Substitutions in a minibinder against a YkgJ family protein

A tyrosine with an arginine beside it stands out at the binding site of this target, a YkgJ family cysteine cluster protein from Methanofollis. The binder is a 79-residue minibinder. All structures and binding effects here are computed, and experiments might show something different.

Target sequence: MREEPFSCTLCGRCCMGSGRYIAVLKQTGPREYRCRETITRREFTARVEDRHLSLFARPSVQWTHPAACPFLRQDGVTYLCTIRASRPPFCREYRCVRMRVEKGAAAVGELRGKTGLKTKDAALLALWEGRIAHLDLQDREGRAEAARILEGAGYDPVWYVEAEDLTGTAPPS

Starting binder sequence: DLKALVNSPDFKKLRKLSQRFDVDNEDDRKEFDRLVKKLVKDYPDSPFKERGELKKELSPEEAYEELINYIDILYDAYN

In silico complex, binder last:
Amino acid sequence: MREEPFSCTLCGRCCMGSGRYIAVLKQTGPREYRCRETITRREFTARVEDRHLSLFARPSVQWTHPAACPFLRQDGVTYLCTIRASRPPFCREYRCVRMRVEKGAAAVGELRGKTGLKTKDAALLALWEGRIAHLDLQDREGRAEAARILEGAGYDPVWYVEAEDLTGTAPPS
Amino acid sequence: DLKALVNSPDFKKLRKLSQRFDVDNEDDRKEFDRLVKKLVKDYPDSPFKERGELKKELSPEEAYEELINYIDILYDAYN
Repeated sequence: MREEPFSCTLCGRCCMGSGRYIAVLKQTGPREYRCRETITRREFTARVEDRHLSLFARPSVQWTHPAACPFLRQDGVTYLCTIRASRPPFCREYRCVRMRVEKGAAAVGELRGKTGLKTKDAALLALWEGRIAHLDLQDREGRAEAARILEGAGYDPVWYVEAEDLTGTAPPS
Repeated sequence: DLKALVNSPDFKKLRKLSQRFDVDNEDDRKEFDRLVKKLVKDYPDSPFKERGELKKELSPEEAYEELINYIDILYDAYN
């Protein structure tokens, strides 16, 4: 099963709605904010990275997209998380692009979030709906089965993983 | 409420369309807009807004991507 490190494509899709889940409680420093992830009620400290300070000073994406994350900024055609290194667990665990599907050298589809295949390839869509959509792709065995089905039909899936997922630890007991 | 919206036939149709949506295809745009308009009417407290209610600086591509993002987030939250 082909795996690659997850890298945000800077499209801003998931961050456009994440303002519903991140509340800024107060500013605690020049580039530091106390926040709460509202589903779990856990608090975290968001720190705007030095490289993004000039961008952060510009008008917030919330001005045009009220549900957007308060730390999201637009830079041309891309959207940047200005607190990337201090993201809460929710943001670190969510992968807006979980997999891409290739055919030959061309990317023909991608999996967004848990179940959201996006593709203009009609054969891929039909295969997915018929044989893959019911699999639990958050489980490694489910992903392996999906990969076998895709490879058998001539598609090449590439899964995005976090490097930390490879260090998974059981307690030493 | 949002659970009723996510389970509605119109939302399911909209999500299925979102999987293969082609912004350059006029029939896809018409059907997407029709379903969003109906969902906004049937669920006025929902996070959906019609494309015309989004800020007008958005290109059509950007407006559809914002709405598709809402669809994905809502579906994942309840599934």

Problem: The binder's Q19, in helix 2, makes a backbone-to-backbone hydrogen bond with target T119. Is Q19→E predicted to give a stronger binder, a weaker binder or no change?

Solution: A weaker binder is predicted, and Q19 stays. The variant cannot be placed reliably on the target, so no contacts explain the loss.

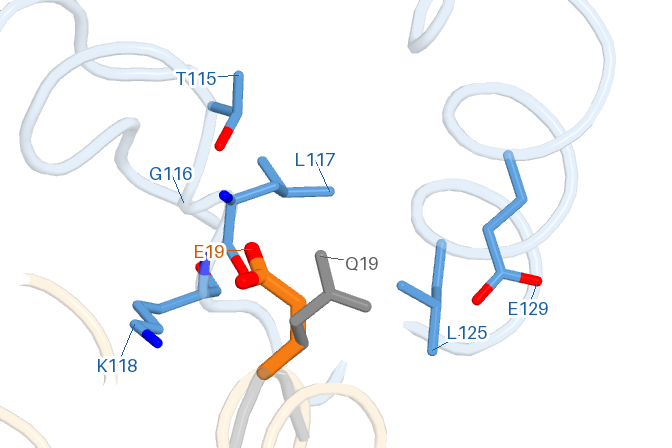
Q19→E laid onto the earlier pose, with the old side chain gray, the new one orange and target residues, including L117, L125 and E129, blue. Throughout, dashed lines are the polar contacts of just the one model drawn; a bond that most other predictions lack is treated as absent in the text.

Problem: The binder's R15, in helix 2, hydrogen-bonds to both the backbone and the side chain of target T115. Is R15→S bad news for predicted binding?

Solution: Yes, predicted binding suffers greatly, and R15 stays. The variant's pose is uncertain, but serine is probably too short to replace arginine's hydrogen bonds.

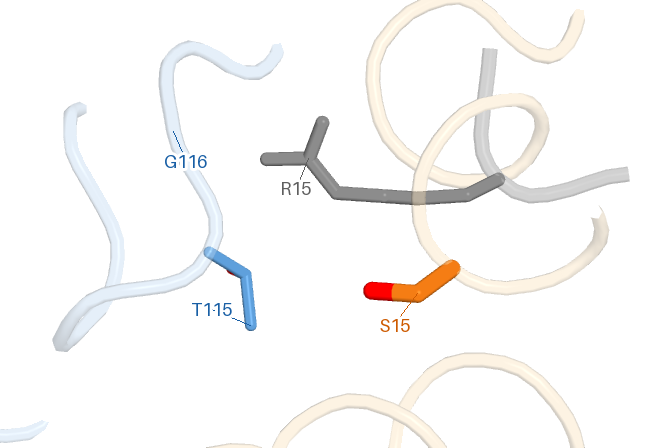
R15→S with target T115 and G116.

Problem: The binder's Q19 holds target T119 through its backbone alone. After Q19→M, is the binder expected to be worse than the best design so far?

Solution: No, it is predicted to bind better, and M19 is carried forward. The backbone bond survives, and methionine rests against target L117 and L125. A flexible, nonpolar side chain probably suits these leucines better than polar glutamine or charged glutamate.

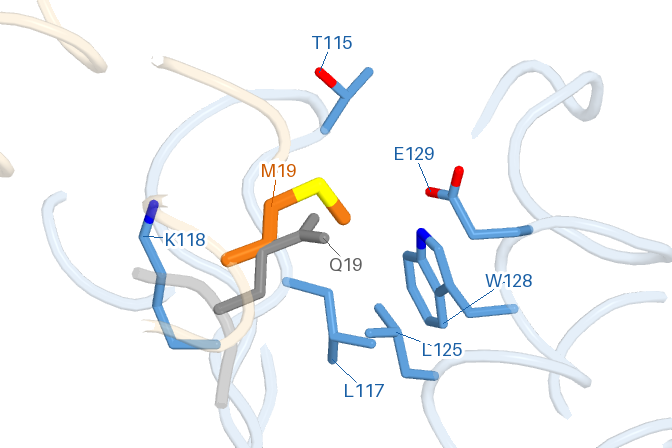
Q19→M with target L117, L125, W128 and their neighbours.

Problem: The binder's Y70, in helix 4, lies against target Y21 and hydrogen-bonds to it through the binder's backbone. Is the Y70→A variant predicted to bind less well than the best design so far?

Solution: No, modelled binding improves, and A70 is kept. Alanine only grazes target I39, but the binder's L74 now settles against that residue. Removing the large ring may let the helix sit more comfortably.

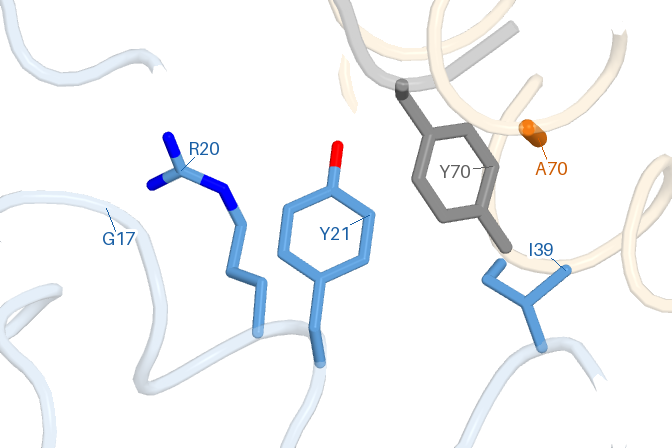
Y70→A with target G17, R20, Y21 and I39.

Problem: The binder's E57, in a loop, has no lasting contact with the target. Where does E57→H belong: stronger predicted binding, weaker or no change?

Solution: Essentially no change is predicted, so E57 stays. Histidine meets target T64, while binder L58 and E66 gain contacts with target H65 and M16, respectively. Binder R51 stops packing against target R20, which may cancel these gains.

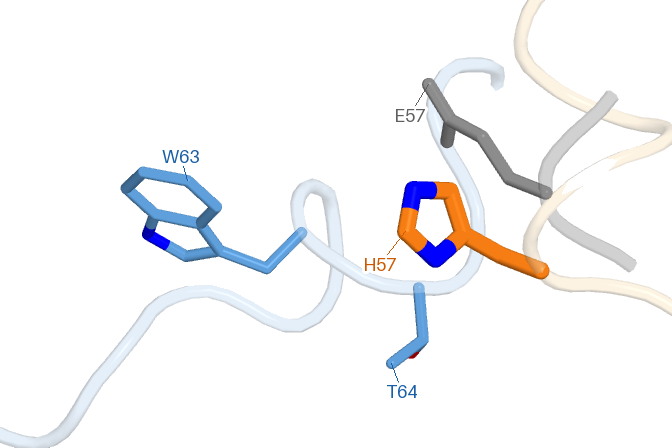
E57→H with target W63 and T64, the old binder laid onto the new pose.

Problem: The binder's A70 only brushes target I39. Does A70→I spell trouble for predicted binding?

Solution: Yes, computed binding weakens, and A70 remains. Isoleucine does pack against target I39, and binder Y75 gains contact with target T115. The contacts do not explain the loss, though a bulky, branched side chain may fit this helix position less well than alanine.

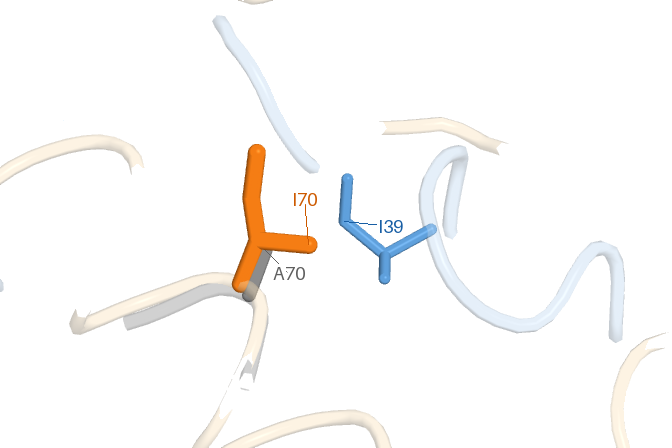
A70→I with target I39.

Problem: A70→M replaces the same alanine, at the edge of target I39, with a long, flexible side chain. Is the result a worse binder in the model than the best design so far?

Solution: Yes, it is predicted to bind worse and is set aside. Methionine leans on target Y21 and binder E57 forms a salt bridge with target R20, while binder R51 loses its packing there. Nonpolar bulk at position 70 seems unhelpful even without branching.

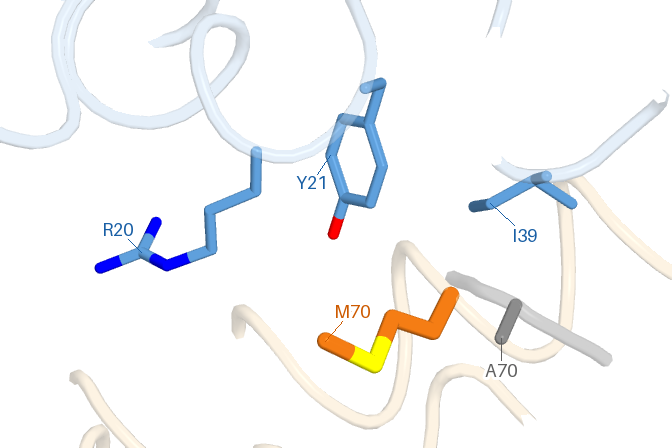
A70→M with target R20, Y21 and I39.

Problem: The binder's E65, in helix 4, lies along target R13 and forms salt bridges with target R13 and R112. Is the E65→G variant expected to bind less well than the best design so far?

Solution: Yes, less well by prediction, so E65 stays. Glycine makes no persistent target contact. The likely cost is the lost charge pairing, and glycine may also loosen the helix.

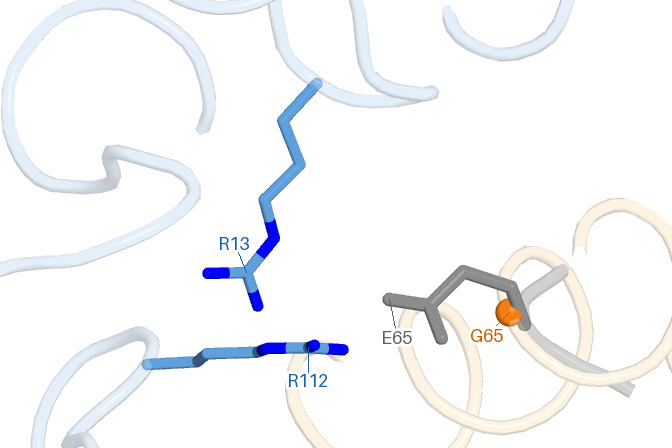
E65→G with target R13 and R112.

Problem: A70→E puts a negative charge where the binder's alanine skims target I39. Is the prediction stronger binding, weaker binding or no change?

Solution: Predicted binding is about the same, and A70 stays. Glutamate forms a salt bridge with target R20, and both packs against and hydrogen-bonds to target Y21. Target R20 also gains contacts with binder P47 and E50, but loses its packing with binder R51 and its salt bridge with binder E66. Binder L74 leaves target I39. The new polar contacts may offset these losses, making glutamate tolerable where the larger uncharged residues are not.

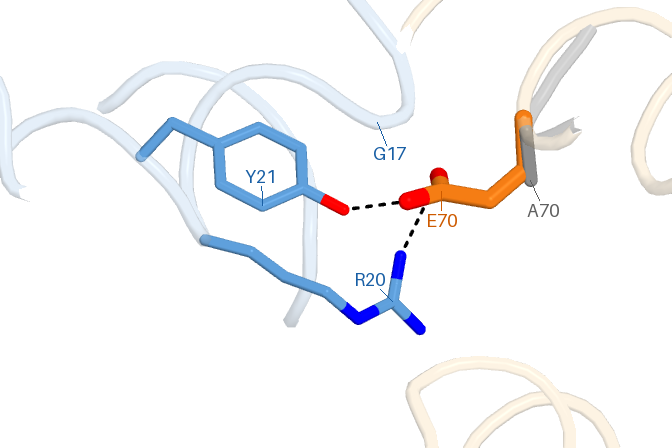
A70→E with target G17, R20 and Y21, the old binder laid onto the new pose.

Problem: The binder's D76, in helix 4, sits against target Y94 and K114. Its side chain hydrogen-bonds to that lysine's backbone, and its own backbone bonds to the lysine too. Is D76→L bad news for modelled binding?

Solution: Yes, predicted binding falls sharply, and D76 stays. The pose shifts, leaving leucine in faint contact with target E93 and Q138. Binder D72 gains a salt bridge to target K114, but binder R15 loses its bonds to target T115 and binder M19 comes off target L117. The aspartate appears to anchor a pose on which helix 2 also depends.

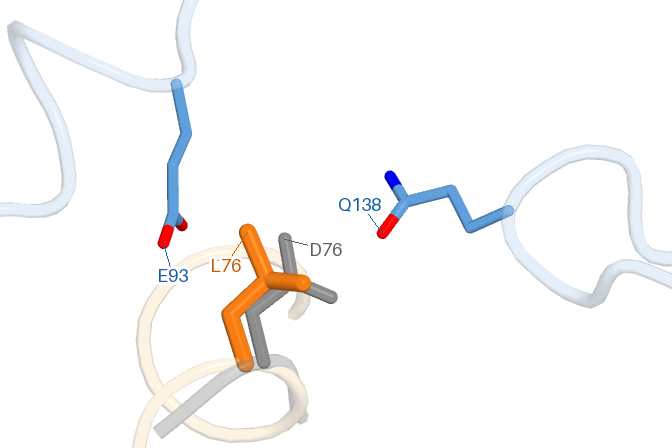
D76→L with target E93 and Q138, the old binder laid onto the new pose.

Problem: The binder's loop residue R51 hydrogen-bonds to target T38 and the backbone of target R20, and presses against target R20 and I39. After R51→L, is the binder predicted to be worse than the best design so far?

Solution: Yes, it binds worse in the model, and R51 is retained. Leucine keeps only a glancing contact with target I39, probably because it lacks arginine's reach and side-chain hydrogen-bond donors.

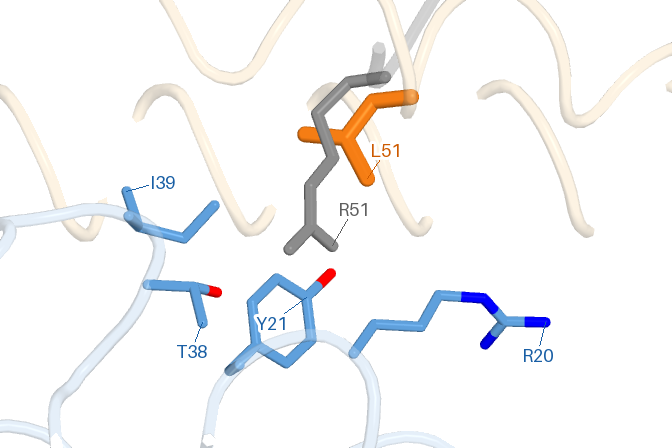
R51→L with target R20, Y21, T38 and I39.

Problem: D76→V puts a compact nonpolar residue in place of the aspartate that touches target Y94 and hydrogen-bonds with target K114. Is this variant computed to bind less well than the best design so far?

Solution: Yes, it is predicted to bind far less well, and D76 stays. Valine scarcely reaches target E93, and the pose shifts. As with leucine, binder D72 pairs with target K114, while binder R15 and M19 lose their holds on target T115 and L117. Both steps point to the loss of aspartate's polar interactions as the likely cause.

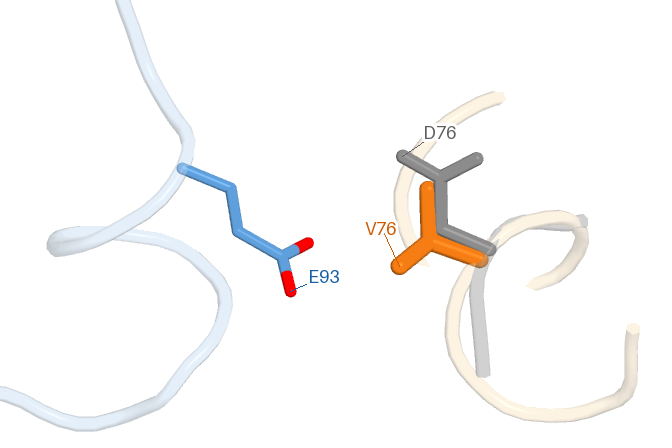
D76→V with target E93, the old binder laid onto the new pose.

Problem: The binder's L74, in helix 4, rests on target I39. Does L74→Y count as stronger, weaker or unchanged in predicted binding?

Solution: Predicted binding is weaker, so L74 stays. Tyrosine contacts both target Y21 and I39, but binder E66 loses its salt bridge to target R20. The larger ring may disturb the arrangement nearby.

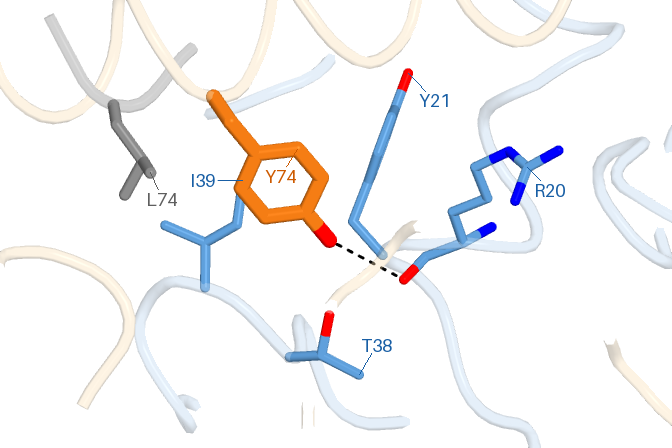
L74→Y with target R20, Y21, T38 and I39.

Problem: The binder's S46, in a loop, makes marginal contact with target R41. Does S46→D hurt predicted binding?

Solution: Yes, modelled binding suffers, and S46 remains. The new residue's backbone hydrogen-bonds to target R41, and binder Y75 meets target T115. No salt bridge to the arginine appears despite the opposite charges, and the contacts leave the decline unexplained.

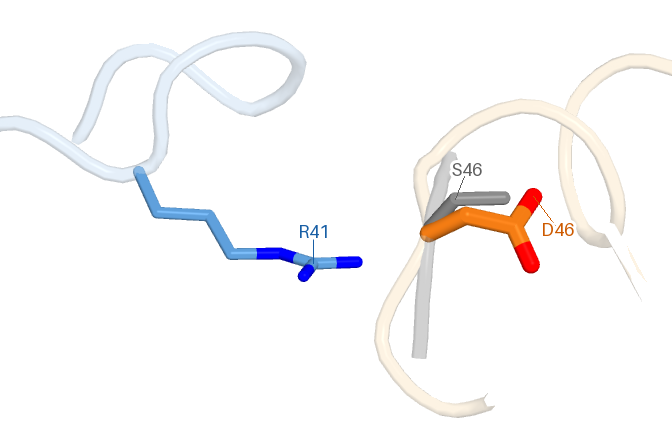
S46→D with target R41.

Problem: The binder's I71, in helix 4, makes no consistent target contact. Does I71→T give a worse predicted binder than the best design so far?

Solution: No, it is expected to bind better, and T71 is carried forward. Threonine only just reaches target Y21, too little to explain the gain. An indirect effect on how the helix sits is possible.

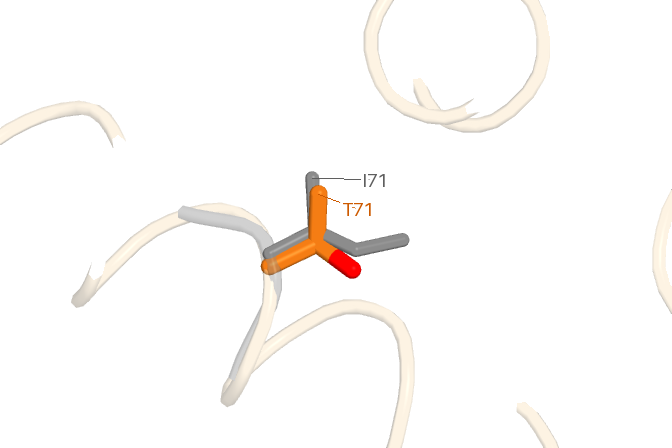
I71→T with the old binder laid onto the new pose and no target residue near enough to draw.

Problem: The binder's first residue, D1, lightly touches target R41. Is the D1→N variant predicted to bind less well than the best design so far?

Solution: No, it binds about as well in the model, and D1 stays. Asparagine grazes target I39, and binder D72 gains contact with target Y94. This side chain's charge seems to matter little.

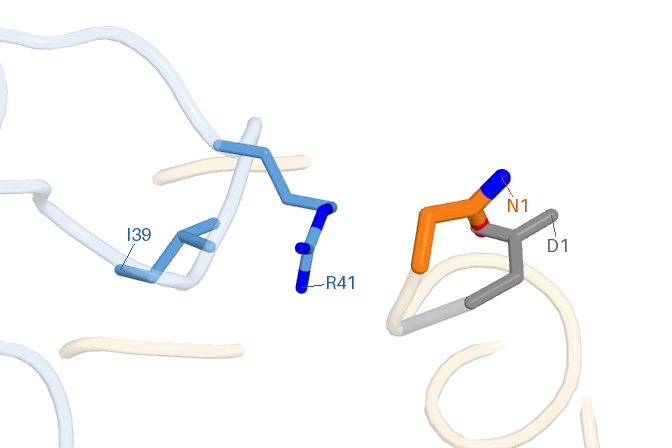
D1→N with target I39 and R41.

The best design overall carries Q19→M, Y70→A and I71→T. It is predicted to bind far better than the starting design, and its interface is modelled with confidence.

Final binder sequence: DLKALVNSPDFKKLRKLSMRFDVDNEDDRKEFDRLVKKLVKDYPDSPFKERGELKKELSPEEAYEELINATDILYDAYN

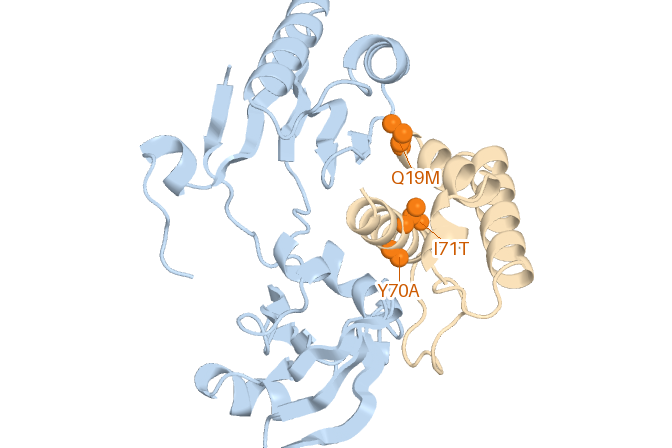
The final complex, with the target pale blue, the binder pale orange and the side chains changed by Q19→M, Y70→A and I71→T as orange spheres.

What does this target want from a binder? On helix 2, the predictions favor arginine at position 15 to hydrogen-bond with target T115, and nonpolar methionine at 19 against target L117 and L125. In the loop, they favor arginine at 51, which reaches the target's backbone around G19 and R20. On helix 4, they favor glutamate at 65 for target R13 and R112, and aspartate at 76 for target K114. Near target Y21 and I39, they prefer small alanine at binder position 70, where glutamate is also tolerated, with threonine at 71 and leucine at 74.

The predictions weigh most heavily against shortening binder R15 to serine or giving position 76 a branched nonpolar side chain. They also disfavor glutamate at 19, aspartate at 46, leucine at 51, glycine at 65, large uncharged residues at 70 and tyrosine at 74.